The target is the N-terminal domain of a BetR-type transcription regulator from Rothia. The site spans a helical face and the strand at the domain's C-terminal end, and our binder is an antibody Fv.

Here is the target: MYFMNTGRSISVEVGMNVRAELARSGQTIAAAATALNMSAPAFRRRLKGQVPFNVAELKEIQRITGTPFSDLVKVTEKAIAV

And here is the starting antibody: VH: QVQLQESGPGLVKPSETLSLTCTVSGGSISSSKAYWGWIRQPPGKGLEWIGSIYYSGTTYYNPSLKSRVTISVDTSKNQFSLKMNSMTAADTAVYYCAREGQLIYRGYIVPLPIGFNYWGQGTLVTVSS VL: QSALTQPPSVSGAPGQRVAISCTGSSANIGAGEYVHWYQQLPRTAPKLLIYGDSNRPSGVPDRFSGSQSGTSASLVITGLQPEDEADYFCQSTDSSLSANVFGTGTKVTVL

Predicted complex (target, then binder):
Amino acid sequence: MYFMNTGRSISVEVGMNVRAELARSGQTIAAAATALNMSAPAFRRRLKGQVPFNVAELKEIQRITGTPFSDLVKVTEKAIAV
Amino acid sequence: QVQLQESGPGLVKPSETLSLTCTVSGGSISSSKAYWGWIRQPPGKGLEWIGSIYYSGTTYYNPSLKSRVTISVDTSKNQFSLKMNSMTAADTAVYYCAREGQLIYRGYIVPLPIGFNYWGQGTLVTVSS
Amino acid sequence: QSALTQPPSVSGAPGQRVAISCTGSSANIGAGEYVHWYQQLPRTAPKLLIYGDSNRPSGVPDRFSGSQSGTSASLVITGLQPEDEADYFCQSTDSSLSANVFGTGTKVTVL
């Protein structure tokens, strides 16, 4: 089974990029939320794309993950269930 | 394709221990980045999550059942199992094994649960007084 | 942790729209945890219908849609078909206990 997420908003795609970079860099959602000075629920709402990440928040994500800013805002990738 | 099949006794006496096994085929527990779960459904009623296990042995249990439940994995047999002590009539249910998958995005497994995406056919366990 | 609350039943005629609510709390849906939906046809295992609030797995018709807001989620079925007569369950996670929680279930009847 795999999933296509076509037509998702850019906020949803950015949230997926952030999730991937947290996983790559070994950062937990709790640690990232703390680094952004926000609660875990508030951070999850951003990860879901319900609230867009702002530029300052994305720069902090870049700092803790080492990910180039362009990779955080990139879209058009497929998501695959395993 | 991944397939799951429950096996074990269909009848258990009150106060005894239920032991069920889920055999996985078409995929490998040891190579999967997924959690393997047990869910039950009393006849005519809703679904209740019992617990899940990652292939490394880390377990997560429904707090209301945790005191009497043990889930284990045997990667050499590609199986995972449920042991539930002190069975009562209230435990009569169809027991399902299922796989709780993970999402791959940009080559990484992201921390986004996708729910139980593969299920066994279920096995009825009756607790007869 | 309490089960997620769903109406016991909803009904509609073929071609109509029905909606199923799933009400949680600040410990699960309200904490930003995702909601999944399952369809269970009579005498069969549940089947994943919607994951991550609003995503459809391959093979699920686009007449099924999900949404989430606040502490609640909703499954909508448009163009209701006789084969949609089934039980539907939502599922989320209690973020503090790392525990899955299912909804109470909704029987959809096609009139």

Numbering is sequential along each chain. Binder residues carry VH or VL, and all others belong to the target. Everything I say about structures and binding comes from computation, not measurement.

At the start, CDR-H3 pairs with the backbone of I80 and V82 and reaches across N17 to R24, while VL meets R19, R44 and K48. Each variant is compared with the best design so far, the reference.

We begin with VH I104Y and VH I109P, which leave predicted binding about the same. Tyrosine keeps the backbone hydrogen bond to I80 and the packing on V82, and position 109 only grazes A23 either way. The reference stays.

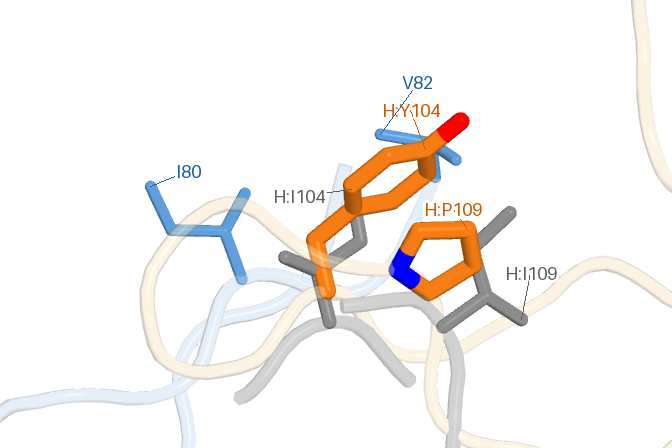
VH I104Y and VH I109P near I80 and V82, with old side chains gray, new ones orange and target residues blue. Only one of the repeated predictions is pictured each time, with dashes for its possible hydrogen bonds; only those that persist from model to model count as bonds in the text.

VH L103D with VH Y118L ranks worse. The leucine lay against A81, the tyrosine had no steady contact, and the variant finds no reliable pose. A charge may be unwelcome on that nonpolar strand, though either mutation could be responsible.

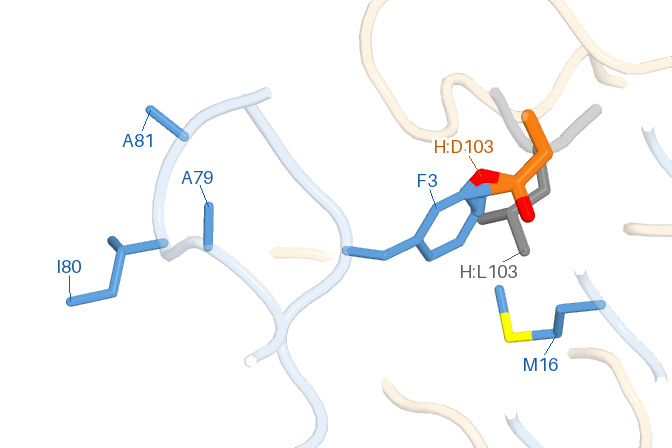
VH L103D with F3, M16 and A79 to A81.

Pairing VH Y118W with VL Y34F gives a predicted gain. Phenylalanine loses the hydrogen bond to R19 but still rests against R19 and K48, so the hydroxyl looks dispensable. The tryptophan makes no steady contact, which leaves the gain unexplained. Both mutations enter the reference.

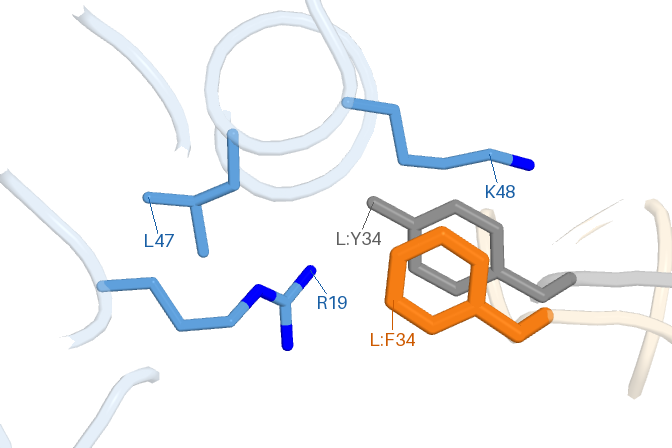
VL Y34F with R19, L47 and K48.

With VH Y105N and VH I114L, predicted affinity decreases sharply. The tyrosine hydrogen-bonded to N17 and lay against A20 and K78, while the isoleucine touched I80. Now no dependable pose emerges, perhaps because asparagine is too small to bridge helix and tail.

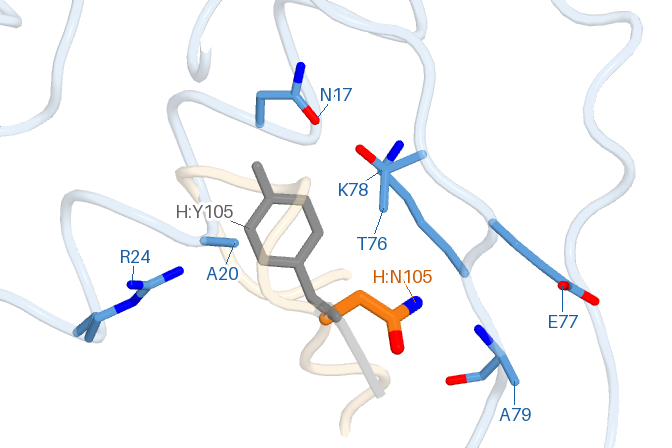
VH Y105N laid onto the earlier pose, with N17, A20, R24 and T76 to A79.

Next, VH L103Y plus VH R106G is predicted to impair binding. Tyrosine spreads over more surface than leucine, reaching M4 and M16, but glycine gives up the salt bridges to E21 and D71. The extra packing apparently cannot make up for them.

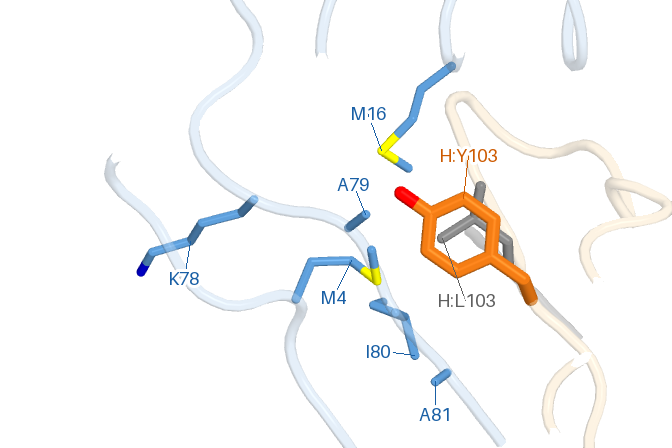
VH L103Y with M4, M16 and K78 to A81.

VH N117Q together with VL N55F is predicted to boost binding. The longer glutamine settles against I80, which asparagine only brushed. Phenylalanine trades a hydrogen bond to R8 for packing on R8, V12 and M16, a largely greasy patch that should suit a ring. Both are carried forward.

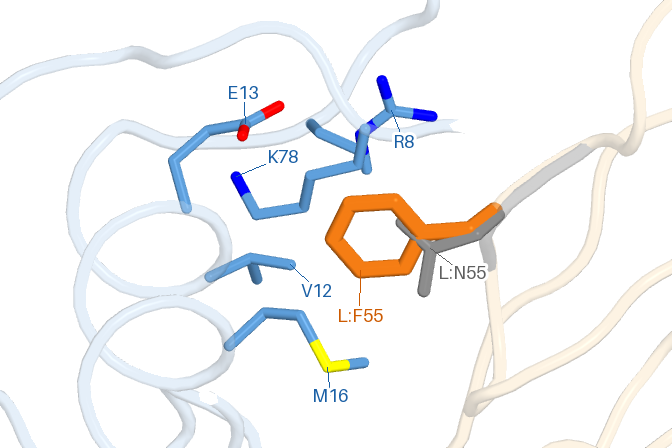
VL N55F with R8, V12, E13, M16 and K78, the old binder laid onto the new pose.

For VH L112I and VL R56L, we see a large predicted loss. Isoleucine keeps R19 but exchanges A23 for M16, and VL position 56 is marginal before and after. The pose shifts, and CDR-H3's backbone bonds slide from A79 and A81 to I80 and V82. These contacts do not single out a cause.

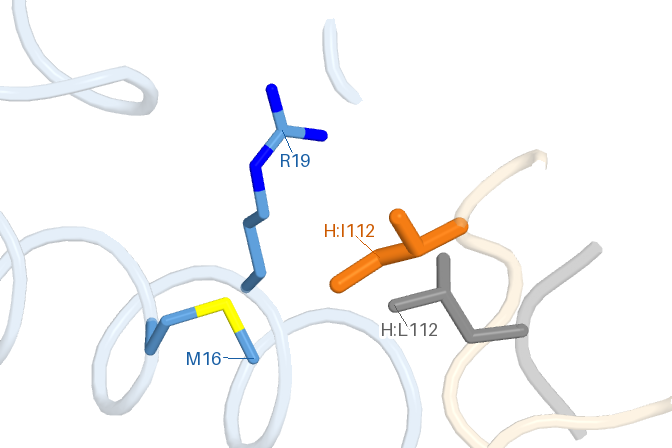
VH L112I with M16 and R19, the old binder laid onto the new pose.

The variant carrying VH L112V and VL G32D ranks worse. Valine holds R19 but lets go of A23. Aspartate, where glycine hardly touched the target, forms salt bridges with R45 and K48. That looks attractive, but exposed salt bridges may repay little of the cost of shedding water.

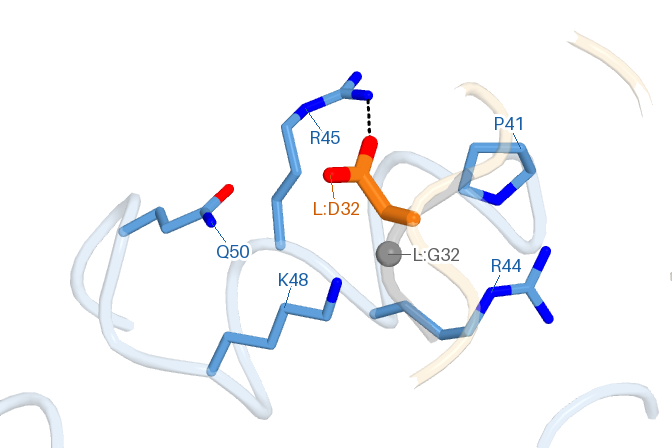
VL G32D with P41, R44, R45, K48 and Q50.

VH Y105F and VL G52F make little predicted difference. The VH ring loses its hydrogen bonds to N17 and E21 but keeps its packing, and the new VL ring reaches M16. Unless the effects cancel, the ring at VH 105 matters more than its hydroxyl. We keep the reference.

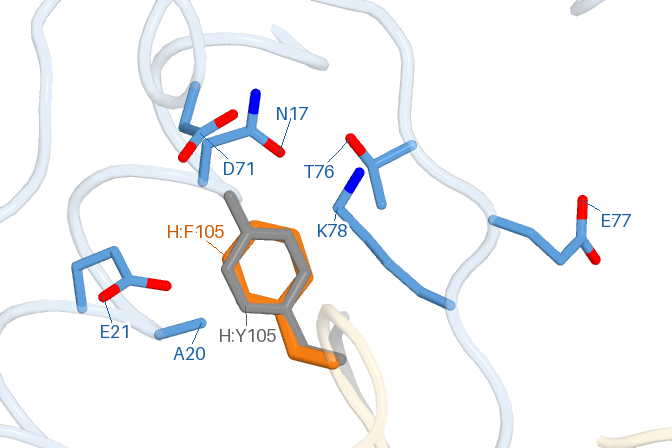
VH Y105F with N17, A20, E21, D71 and T76 to K78.

Now take VH Y105R with VL R56H, which is predicted to diminish binding. Arginine finds a salt bridge to E13 but leaves A20, E21 and K78, and histidine only skims F3. The pose moves again. A flexible charged chain may be a poor substitute for the ring, although VL R56 was also replaced in the earlier shift.

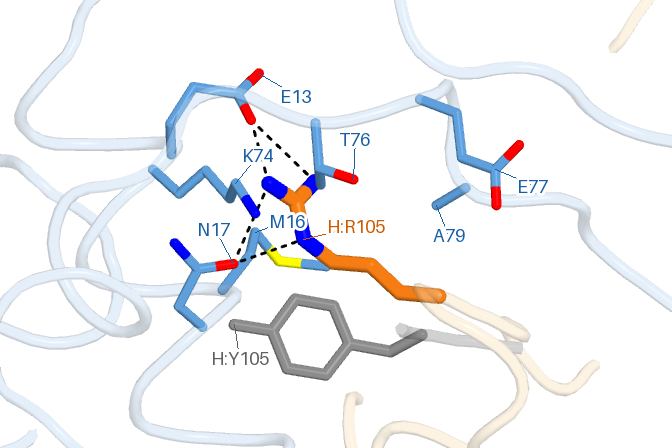
VH Y105R with E13, M16, N17, K74, T76, E77 and A79.

VH Y108Q combined with VL Y51R ranks far worse. Glutamine scarcely reaches R24, against which the tyrosine lay. The new arginine keeps I80 and adds F3, but puts a charge beside nonpolar residues. Losing either ring could be costly.

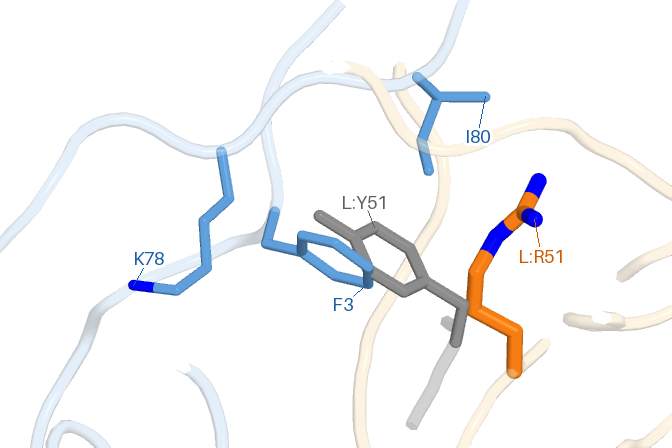
VL Y51R with F3, K78 and I80.

Two glycines, VH Q102G and VH R106G, bring a steep predicted loss. The reference had a backbone bond from VH Q102 to A81 and salt bridges from VH R106 to E21 and D71, whereas the variant has no convincing pose. Besides removing the charge, glycines probably loosen the loop.

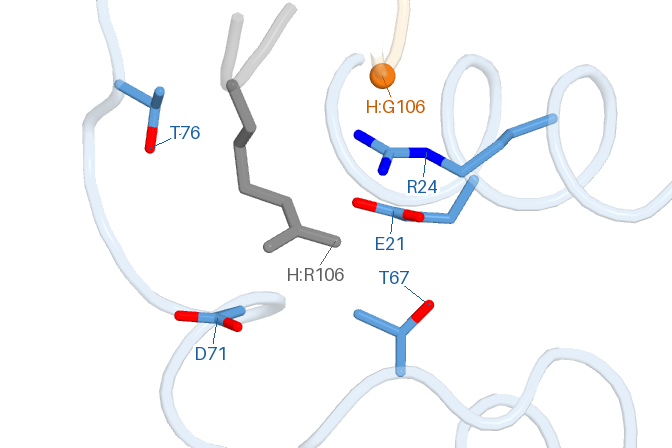
VH R106G laid onto the earlier pose, with E21, R24, T67, D71 and T76.

When VH Y108W comes with VL D53N, predicted affinity decreases greatly. The tyrosine rested on R24 and the aspartate paired with K48, and without them the pose is uncertain. Neutral asparagine cannot form that salt bridge, and tryptophan may be too bulky.

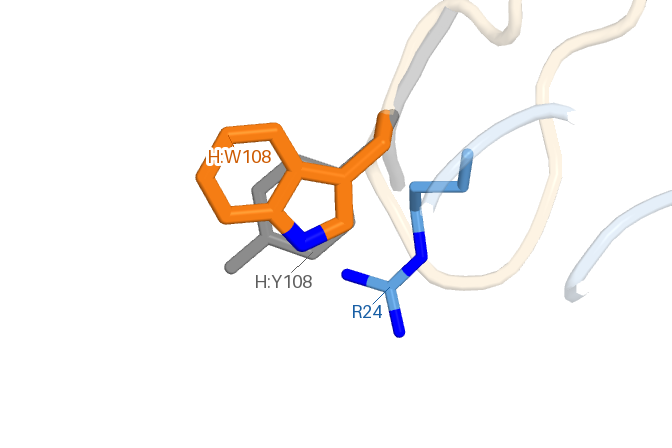
VH Y108W with R24.

VH I104V and VL F55L are predicted to impair binding. Valine preserves the backbone bond to A79 but packs only on A81. Leucine retains R8 and loses V12 and M16. Both smaller side chains cover less nonpolar surface, a plausible reason for the loss.

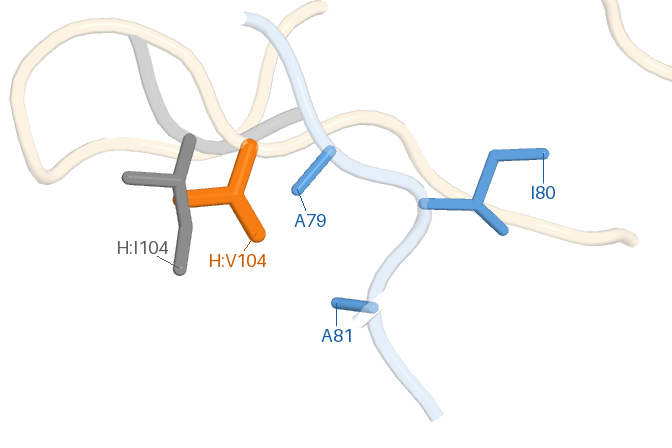
VH I104V with A79, I80 and A81.

With VH I104R and VH L112V, predicted affinity increases. Arginine bonds through its backbone to I80 instead of A79 and lies against V82, while VH Q102 and VH R99 both bond to the V82 backbone. Valine again keeps only R19. A similar slide along the strand appeared in losing variants, so it cannot be the whole explanation. This pair joins the reference.

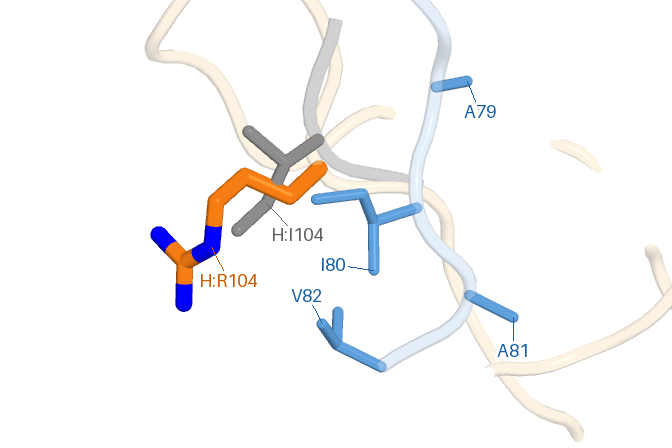
VH I104R with A79 to V82.

VH Q102S alongside VL Y51I ranks much worse. Serine's backbone bond goes to A81 instead of V82, and isoleucine merely grazes I80 where tyrosine packed on A81. The bond from VH P113 to R19 also disappears. The smaller residues may hold the strand less securely.

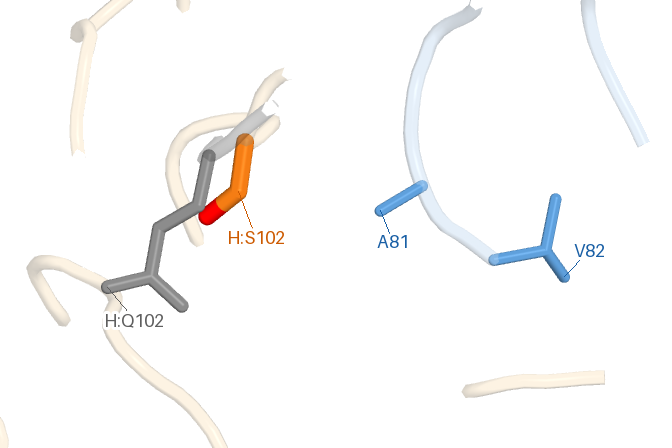
VH Q102S with A81 and V82.

VH Q117D plus VL F55N produces a large predicted loss. Aspartate leaves A81 for Y2, asparagine abandons R8, V12 and M16, and the pose shifts. This fits the idea that the ring anchors VL, though its partner mutation may contribute.

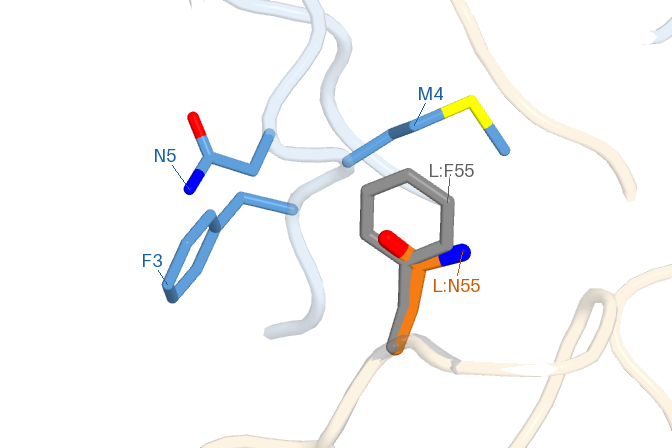
VL F55N with F3, M4 and N5, the old binder laid onto the new pose.

The best design therefore carries VH I104R, VH L112V, VH N117Q, VH Y118W, VL Y34F and VL N55F. It ranks far better than the start, with a confidently predicted interface.

Here is its sequence: VH: QVQLQESGPGLVKPSETLSLTCTVSGGSISSSKAYWGWIRQPPGKGLEWIGSIYYSGTTYYNPSLKSRVTISVDTSKNQFSLKMNSMTAADTAVYYCAREGQLRYRGYIVPVPIGFQWWGQGTLVTVSS VL: QSALTQPPSVSGAPGQRVAISCTGSSANIGAGEFVHWYQQLPRTAPKLLIYGDSFRPSGVPDRFSGSQSGTSASLVITGLQPEDEADYFCQSTDSSLSANVFGTGTKVTVL

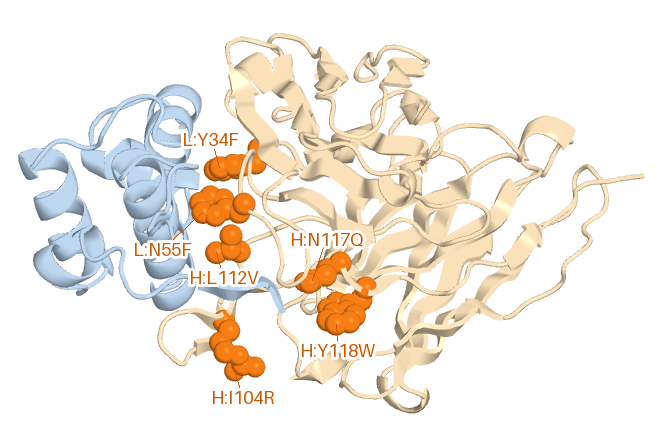
The final complex, with the target pale blue, the binder pale orange and side chains that differ from the start as orange spheres.

So what does this target want? Mutations came in pairs, so individual credit is tentative. The predictions favor a CDR-H3 that pairs with the I80 to V82 strand, with glutamine at VH 102, leucine at VH 103 and a long side chain at VH 104. VL Y51, VH Q117 and VH W118 pack around that strand.

On the helices, they favor aromatic rings: VH 105 over N17 and A20, VH Y108 against R24, VL F34 against R19 and K48, and VL F55 on V12 and M16. They also favor keeping the charge pairs, VH R106 with E21 and VL D53 with K48.

The changes to avoid, by these predictions, are shrinking those rings, putting glycine at VH 102 or VH 106, and placing aspartate beside the nonpolar strand. A new salt bridge is no guarantee of a predicted gain.